# Antibody Fv design against a bacterial acyl carrier protein

Target, acyl carrier protein: MTDEIKLELLADLFECEVEDLSAEMSVDEIENWDSMTKLSLIVLMDDECGKTLTSDGIKAFKTVRDIMDFMG

Starting Fv, numbered sequentially along each chain: VH: QVQLQESGPGLVKPSETLSLTCSVSGGSKSFSYWTWIRQPPGKGLEWVGYILSKDLTSYNPSLKSRITISVAPSKNHFSLELTSMTAADTAVYYCARYVYSSEQLKVYWGQGTLVTVSS VL: DIVMTQSPVSLPVTPGEPASISCNSSQSLENADGINFLDWYLQKPGQSPKLMIYLGSILAFGVPDRFSGSGSGTDFTLKISRVEAEDVGVYYCMQLLRGIRTFGPGTRVDIK

This is the structural model for those sequences.
């Protein structure tokens, strides 16, 4: 999965425009970084990335790059 | 308000390809699993597959070589093609859209369309 | 492949009394955080299915709180604390682990 595809999926998940999302952004800058969005991310990681995302993993994310790196 | 509706032929001959379209009205471009589910008459639900975006698909392993699911770039319709139809494929076919939002998961369903495989 | 089973096949109920439906998977649906990749659906007679519970225990939008989901790993339960006539239909569990979805065979709930 390319960085472009990762950002498109994350922009859809975060309900923002892809041009407003960058790898360098802090997760604290994401408007809807809430419990339902985190659950959706857990399901997406399991479905499309073959990765088990845990609560500790979510807490460790500081930037959008961290999420993209976890995606593989 | 999100509304889904299946369209396509109600009758398909054995060995031919089923082609169904789900038209989608209302709703946002929210992150969604664009899903097909079927139900043989008098039997249980069977997941056919989903698409997230071009080339991001997952298909029921028992059917996967026969399935193609696609979604329009505009997200106003998505489709199912199922090849080499047999009597075992006679079912009501549902389209469904799993929409993830900041508050909860919502699942929208079409009304279902009966597809009969008959010579 | 994950095999899903449900019991009972048919559950006659009396309005006002509790009801319980079981779902079993051939493999654990639980991740390291204890999140269970298991949803529940109700299909009322003549209707499309409706999501009732997702990820083991989260009530879907508009679902009354007399419904609850519990269990973990391979064994899951949907409970109705006080059955109402509108609760009749077929209940399906569905596993959603690793991109594949598998419905259980269904439990028919009907008024005695």
């Amino acid at each position: 999965m390319t960085d472009e595809i990762k950002l498109e999926l994350l922009a859809d998940l975060f309900e923002c425009e892809v041009e407003d999302l960058s790898a360098e952004m802090s997760v604290d800058e994401i408007e809807n970084w809430d419990s339902m969005t985190k659950l959706s991310l857990i399901v997406l990681m399991d479905d499309e990335c073959g990765k088990t995302l845990t609560s500790d993993g979510i807490k460790a994310f500081k930037t959008v790059r961290d999420i993209m790196d976890f995606m593989g | 308000q999100v509304q889904l509706q299946e369209s396509g032929p109600g009758l398909v001959k054995p060995s031919e390809t089923l082609s169904l379209t789900c038209s989608v009205s209302g709703g946002s471009k929210s992150f969604s699993y664009w899903t097909w589910i079927r139900q043989p008459p008098g039997k249980g639900l069977e997941w056919v597959g989903y698409i997230l975006s071009k080339d991001l698909t997952s298909y029921n392993p028992s059917l996967k070589s026969r399935i193609t699911i696609s979604v329009a770039p505009s997200k106003n319709h998505f489709s199912l093609e199922l090849t080499s139809m047999t009597a075992a494929d006679t079912a009501v076919y549902y389209c469904a859209r799993y929409v993830y939002s900041s508050e909860q998961l919502k699942v929208y369903w079409g009304q279902g369309t009966l597809v009969t495989v008959s010579s | 492949d994950i095999v899903m089973t449900q019991s009972p096949v048919s559950l006659p109920v009396t309005p006002g009394e509790p009801a319980s439906i079981s779902c079993n998977s051939s493999q654990s649906l639980e991740n390291a955080d204890g999140i269970n990749f298991l949803d529940w659906y109700l299909q009322k007679p003549g209707q499309s299915p409706k999501l009732m519970i997702y990820l083991g225990s989260i009530l879907a939008f508009g679902v009354p709180d007399r419904f609850s989901g519990s269990g973990s790993g391979t064994d899951f339960t949907l409970k109705i604390s006080r059955v109402e006539a509108e609760d009749v239909g077929v209940y399906y569990c569905m596993q959603l682990l690793r991109g594949i979805r598998t419905f259980g065979p269904g439990t028919r709930v009907d008024i005695k």

All structures here are computer models, and the binding effects are predicted from them rather than measured.

## The region around target Asp46 and Asp47

The first trial puts isoleucine in place of heavy-chain Ser101 and aspartate in place of light-chain Asn31. Predicted binding is about the same, so the starting Fv remains the working design. The isoleucine only grazes target Met36, while the aspartate settles against target Thr52. Salt bridges appear elsewhere, but some light-chain packing disappears, and the changes may cancel.

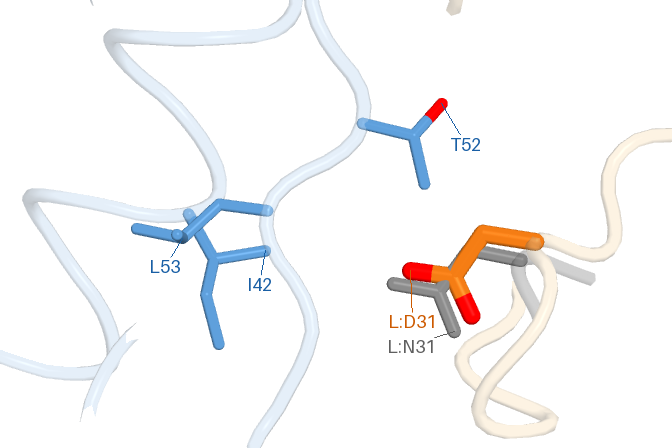
Aspartate in place of light-chain Asn31 beside target Ile42, Thr52 and Leu53, with the old side chain gray, the new one orange and the target blue. Here and below, any dashes link polar atoms that lie close in one sampled model; the text follows the consensus of the predictions, so the two can differ.

With leucine in place of light-chain Asn31 and lysine in place of light-chain Arg101, the Fv is predicted to bind more weakly. The leucine adds packing on target Asp46 and Thr52, but the lysine fails to keep the arginine's salt bridge to target Asp47. That loss is a plausible cause: lysine has the same charge but lacks arginine's reach and broad hydrogen-bonding head.

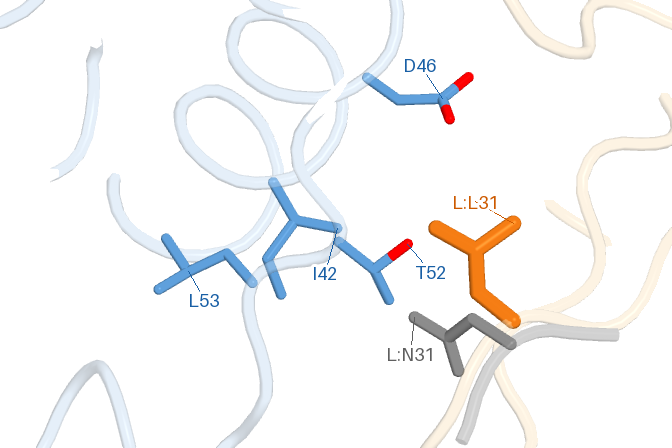
Leucine in place of light-chain Asn31, with target Ile42, Asp46, Thr52 and Leu53.

Tyrosine in place of heavy-chain Leu105, together with valine in place of light-chain Leu96, leaves predicted binding essentially unchanged, and neither is kept. The larger tyrosine packs on target Met36, which the leucine only brushed. The shorter valine withdraws from target Val43, as do light-chain Phe37 and Leu55, possibly offsetting that gain.

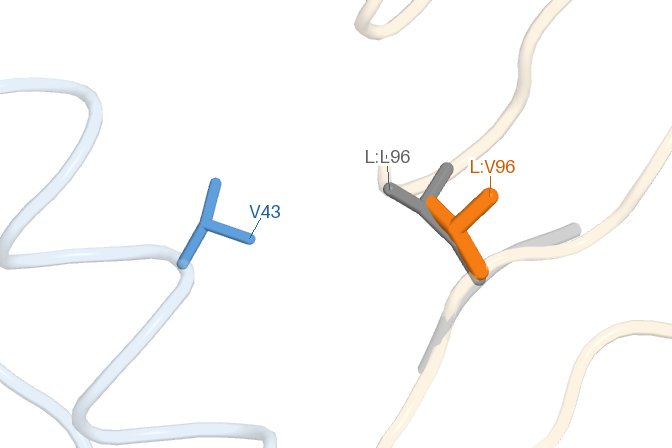
Valine in place of light-chain Leu96, near target Val43.

## The heavy-chain CDR1 and CDR2 side

Isoleucine in place of both heavy-chain Phe31 and light-chain Gly99 gives a design predicted to bind much more weakly. Heavy-chain Ile31 keeps the ring's contacts with target Asp12, Leu13 and Leu44 and adds a backbone hydrogen bond to Asp12. Light-chain Ile99 presses on target Asp47 but loses the glycine's backbone hydrogen bond to it. This makes the glycine substitution the likelier culprit, perhaps because the loop needs to lie close to the target.

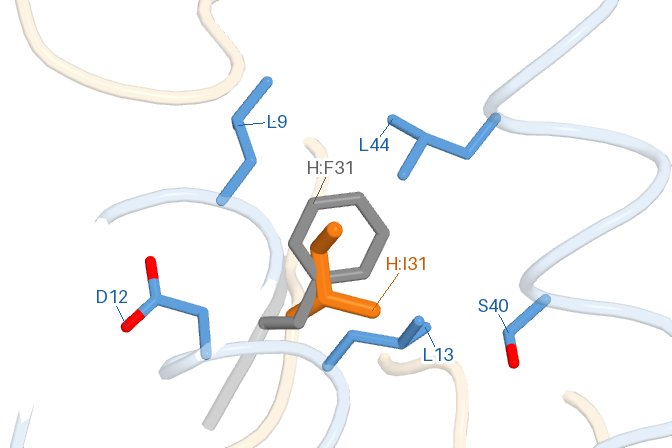
Isoleucine in place of heavy-chain Phe31, with target Leu9, Asp12, Leu13, Ser40 and Leu44.

The next trial has lysine in place of heavy-chain Leu52 and tyrosine in place of light-chain Arg98, and is predicted to bind more weakly. The lysine lies against target Leu9 and Glu48 without forming a salt bridge, and heavy-chain Phe31 loses its packing on target Leu13 and Leu44. The tyrosine preserves the backbone hydrogen bond to target Asp46. Disturbed hydrophobic packing may therefore be the cost.

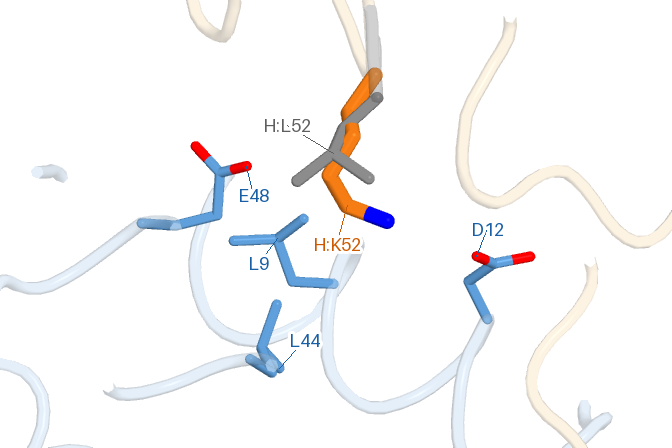
Lysine in place of heavy-chain Leu52, with target Leu9, Asp12, Leu44 and Glu48.

## The helix from target Met36 to Asp47

Predicted binding hardly moves with valine in place of heavy-chain Ser30 and phenylalanine in place of heavy-chain Leu105, so the working design stands. The valine gives up a faint contact with target Glu15, and the phenylalanine packs on target Met36. As with tyrosine earlier, a ring reaches this methionine without an evident benefit.

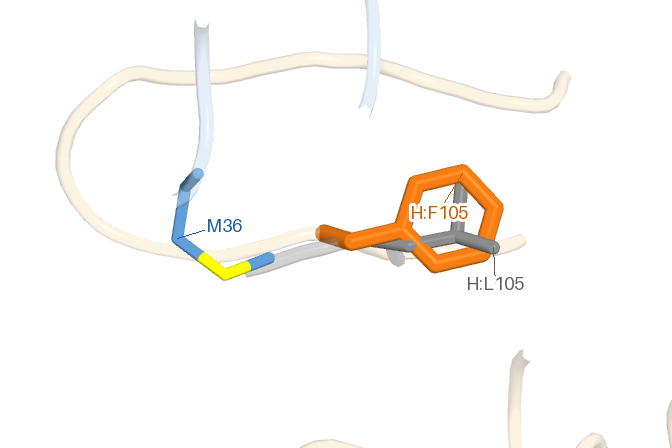
Phenylalanine in place of heavy-chain Leu105, beside target Met36.

Alanine in place of heavy-chain Tyr50 and leucine in place of heavy-chain Tyr100 yield an Fv predicted to bind far more weakly. Alanine cannot supply the hydrogen bond to target Glu48, and leucine only skims target Ser40, where the ring had packed. A polar anchor and a packing contact go together, so their shares of the loss are unknown.

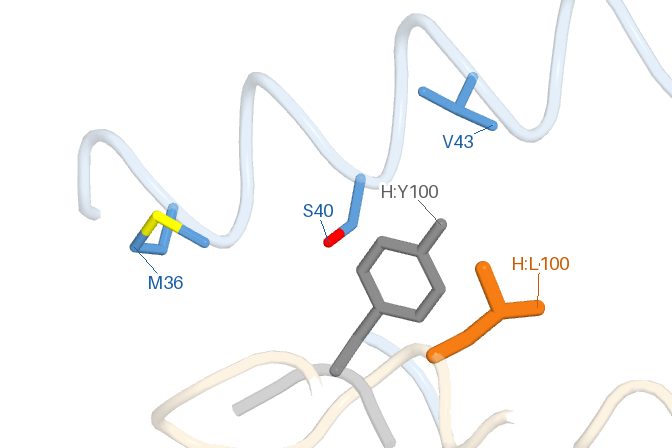
Leucine in place of heavy-chain Tyr100, with target Met36, Ser40 and Val43.

Much weaker binding is also predicted for leucine in place of light-chain Tyr54 with histidine in place of light-chain Leu55. The framework tyrosine rested on target Met36, whereas the leucine makes no lasting contact. The more polar histidine keeps target Leu39 but loses Val43. The pair probably leaves this hydrophobic face of the helix poorly covered.

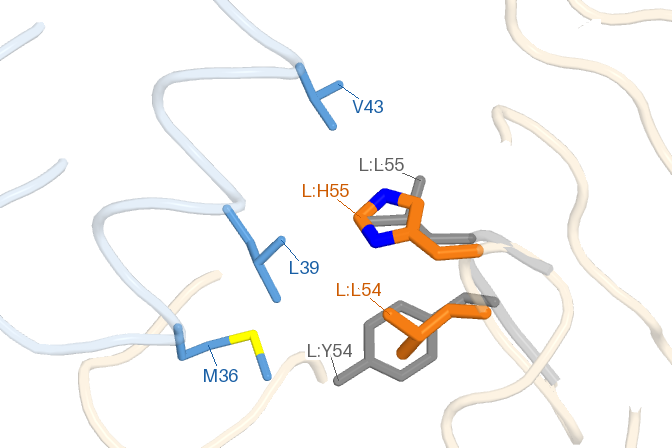
Leucine in place of light-chain Tyr54 and histidine in place of light-chain Leu55, with target Met36, Leu39 and Val43.

When lysine goes in place of heavy-chain Glu103 and glycine in place of light-chain Arg98, the Fv is predicted to bind more weakly. The contacts do not explain this: lysine brushes target Met36 as glutamate did, and glycine retains the backbone hydrogen bond to target Asp46. The arginine may help through loop shape or its charge near the acidic surface.

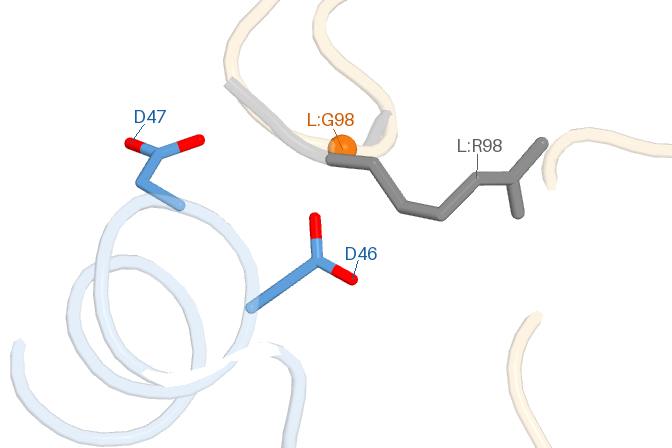
Glycine in place of light-chain Arg98, with target Asp46 and Asp47.

## The surfaces flanking target Asp46 to Glu48

A design with tyrosine in place of heavy-chain Phe31 and arginine in place of heavy-chain Leu52 is predicted to bind more weakly. The tyrosine sits against target Glu8 and Asp12, with a backbone hydrogen bond to the latter, but leaves Leu13 and Leu44. Its hydroxyl may be unwelcome among those leucines. The arginine packs on target Glu48, as the leucine did, with no salt bridge.

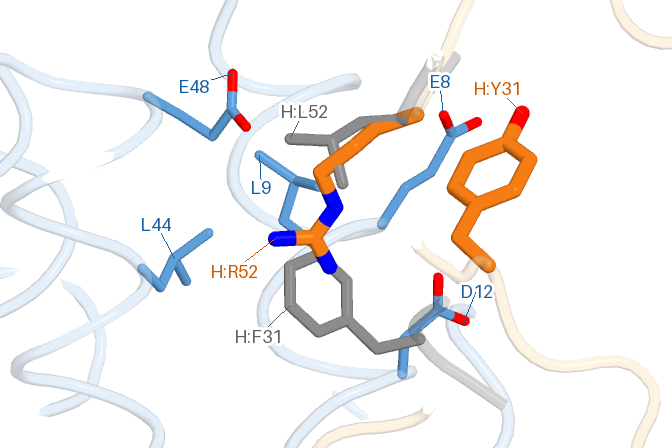
Tyrosine in place of heavy-chain Phe31 and arginine in place of heavy-chain Leu52, with target Glu8, Leu9, Asp12, Leu44 and Glu48 and the old binder overlaid on the new pose.

Asparagine in place of heavy-chain Leu56, paired with leucine in place of light-chain Gly99, is predicted to bind much more weakly. The asparagine trades packing on target Met1 and Leu9 for a hydrogen bond to Glu48. Light-chain Leu99 packs on target Asp47 and keeps the backbone hydrogen bond, so if glycine matters here, that bond is not the whole reason. Lost hydrophobic contact and crowding could both contribute.

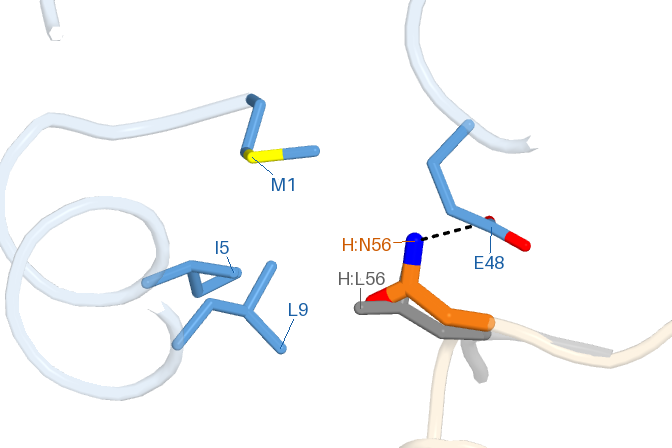
Asparagine in place of heavy-chain Leu56, with target Met1, Ile5, Leu9 and Glu48.

With glycine in place of heavy-chain Gln104 and tyrosine in place of light-chain Asn31, the Fv is predicted to bind more tightly and becomes the working design. The asparagine made only glancing contacts. The tyrosine packs on target Ile42, Asp46 and Thr52 and hydrogen-bonds to the backbone of Lys51 and Leu53. Its reach and polar tip probably explain the gain, although the glycine, still barely near target Met36, could help by changing its loop.

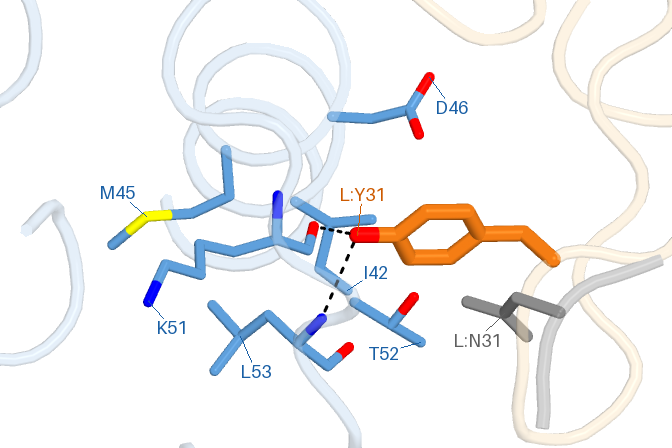
Tyrosine in place of light-chain Asn31, with target Ile42, Met45, Asp46, Lys51, Thr52 and Leu53.

Arginine in place of heavy-chain Leu52 and glutamine in place of heavy-chain Leu56 produce a design predicted to bind far more weakly. This time the arginine forms a salt bridge with target Glu48, but heavy-chain Tyr50 loses its hydrogen bond to that residue. The leucines' packing on target Met1 and Leu9 is also lost. Apparently the charge pair cannot compensate.

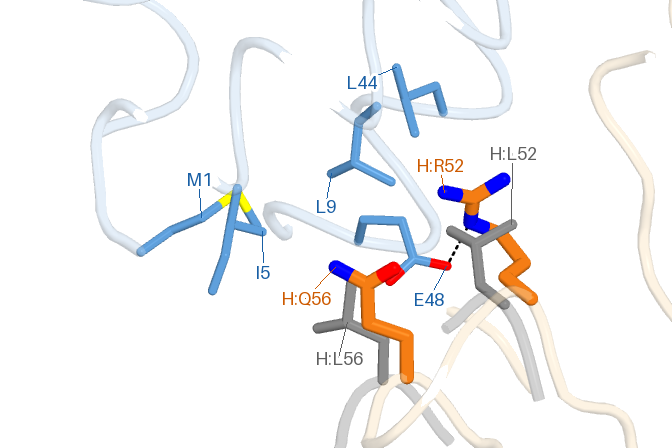
Arginine in place of heavy-chain Leu52 and glutamine in place of heavy-chain Leu56, with target Met1, Ile5, Leu9, Leu44 and Glu48.

## The CDR3 and CDR1 loops and their neighbors

Arginine in place of both heavy-chain Tyr100 and light-chain Tyr31 is predicted to bind more tightly, and both substitutions join the working design. Heavy-chain Arg100 packs on target Ser40 and Val43 as the tyrosine did. Light-chain Arg31 exchanges the ring's packing and hydrogen bonds for a salt bridge with target Asp46. That bridge, and added positive charge facing an acidic protein, may account for the improvement.

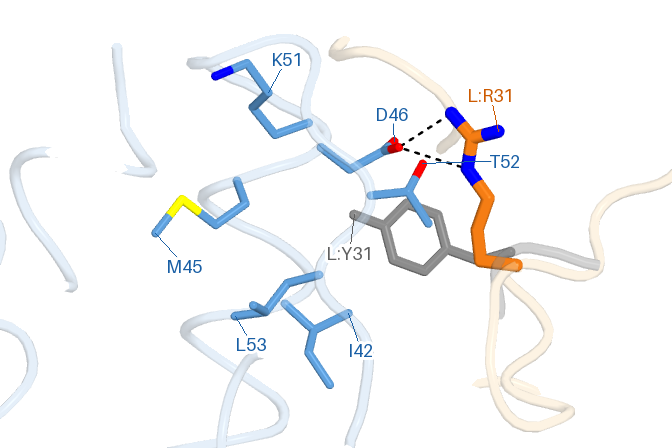
Arginine in place of light-chain Tyr31, with target Ile42, Met45, Asp46, Lys51, Thr52 and Leu53.

Methionine in place of heavy-chain Ser53, with tyrosine back in place of heavy-chain Arg100, is predicted to bind about as well and is not adopted. The methionine reaches target Glu8 and Leu9 from a position that had no steady contact, and the tyrosine packs on target Ser40 and Val43. This hints that light-chain Arg31 drove the previous gain, though the methionine could be masking a loss.

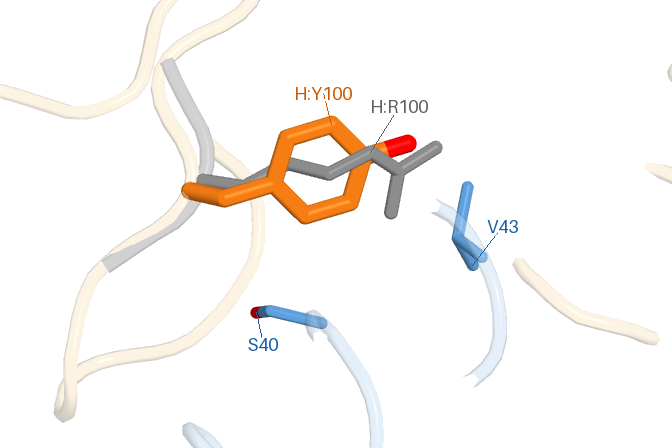
Tyrosine in place of heavy-chain Arg100, with target Ser40 and Val43.

The Fv is predicted to bind more weakly with arginine in place of heavy-chain Tyr50 and asparagine in place of light-chain Gly99. The arginine replaces a hydrogen bond to target Glu48 with a salt bridge. The asparagine packs on target Asp47 but loses the backbone hydrogen bond. Every glycine replacement here accompanies weaker predicted binding, suggesting little room for a side chain, though none is tested alone.

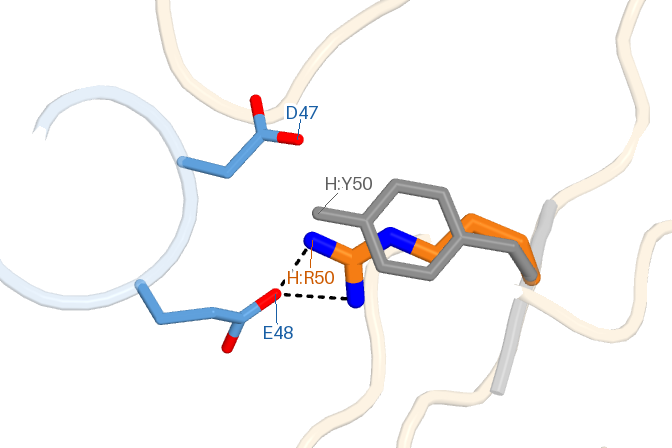
Arginine in place of heavy-chain Tyr50, with target Asp47 and Glu48.

Leucine in place of heavy-chain Phe31 and histidine in place of heavy-chain Ser102 give tighter predicted binding and are carried forward. The leucine retains packing on target Asp12, Leu13 and Leu44 and adds a backbone hydrogen bond to Asp12. The histidine keeps a hydrogen bond to target Glu15, gives up the serine's backbone one, and packs on target Asn32. Heavy-chain Ser30 and Ser101 also close in on Glu15. Isoleucine at heavy-chain position 31 made similar contacts in a design that fared poorly, so its partner substitution may have been the difference.

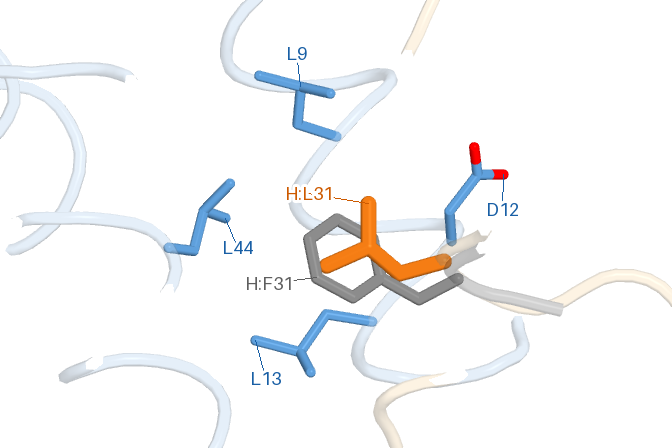
Leucine in place of heavy-chain Phe31, with target Leu9, Asp12, Leu13 and Leu44.

Leucine in place of both light-chain Asp33 and light-chain Phe37 makes no clear difference to predicted binding, and the working design stays. Light-chain Leu33 swaps hydrogen bonds to target Ser55 for packing on target Leu39, Ile42 and Ile58. Light-chain Leu37 keeps target Asp46 but loses the ring's hold on Ile42 and Val43. The new hydrophobic contacts may roughly balance what is lost.

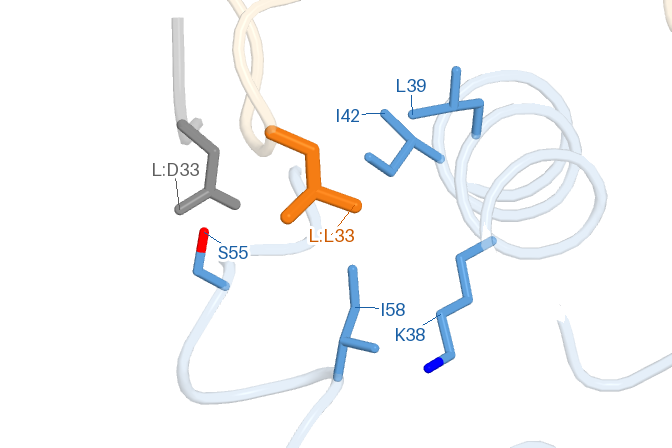
Leucine in place of light-chain Asp33, with target Lys38, Leu39, Ile42, Ser55 and Ile58 and the old binder overlaid on the new pose.

## The whole interface

The best design carries heavy-chain Leu31, Arg100, His102 and Gly104 and light-chain Arg31. It is predicted to bind much more tightly than the starting Fv, with a confidently modelled interface.

Its sequence: VH: QVQLQESGPGLVKPSETLSLTCSVSGGSKSLSYWTWIRQPPGKGLEWVGYILSKDLTSYNPSLKSRITISVAPSKNHFSLELTSMTAADTAVYYCARYVRSHEGLKVYWGQGTLVTVSS VL: DIVMTQSPVSLPVTPGEPASISCNSSQSLERADGINFLDWYLQKPGQSPKLMIYLGSILAFGVPDRFSGSGSGTDFTLKISRVEAEDVGVYYCMQLLRGIRTFGPGTRVDIK

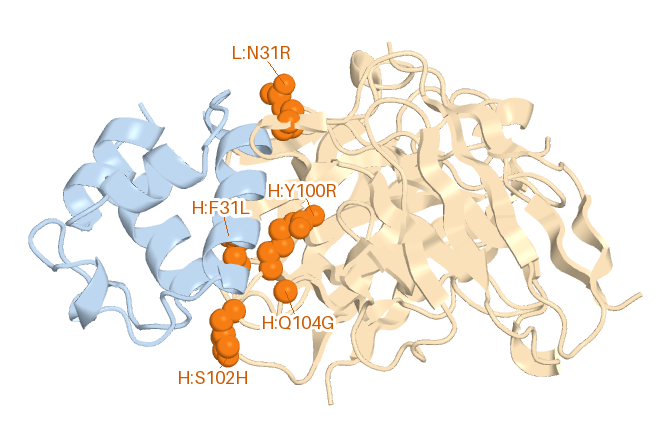
The whole final complex, with the target pale blue, the binder pale orange and side chains that differ from the start as orange spheres.

The predictions favor a binder that pairs with the target's acidic residues while covering the hydrophobic surface beside them. Target Asp46 and Asp47 suit arginines at light-chain positions 31 and 101, supported by backbone hydrogen bonds from light-chain Arg98 and Gly99. Heavy-chain Tyr33 and Tyr50 supply hydrogen bonds to target Asp47 and Glu48, and heavy-chain Ser30 and His102 do so for target Glu15.

Nonpolar side chains are favored at heavy-chain position 31, against target Leu13 and Leu44, and at heavy-chain positions 52 and 56, near target Met1, Leu9 and Glu48. Light-chain Ile35, Phe37 and Leu55 cover target Leu39, Ile42 and Val43, while heavy-chain position 100 accommodates a long side chain such as arginine or tyrosine.

Because the substitutions come in pairs, the cautions are inferences. The predictions argue against adding a side chain at light-chain Gly99, replacing light-chain Arg98 or Arg101, changing light-chain Tyr54 and Leu55 together, or giving up heavy-chain Tyr50, Leu52 or Leu56 for a new polar contact with target Glu48. Positive charge seems most useful where it adds a salt bridge without displacing an existing anchor.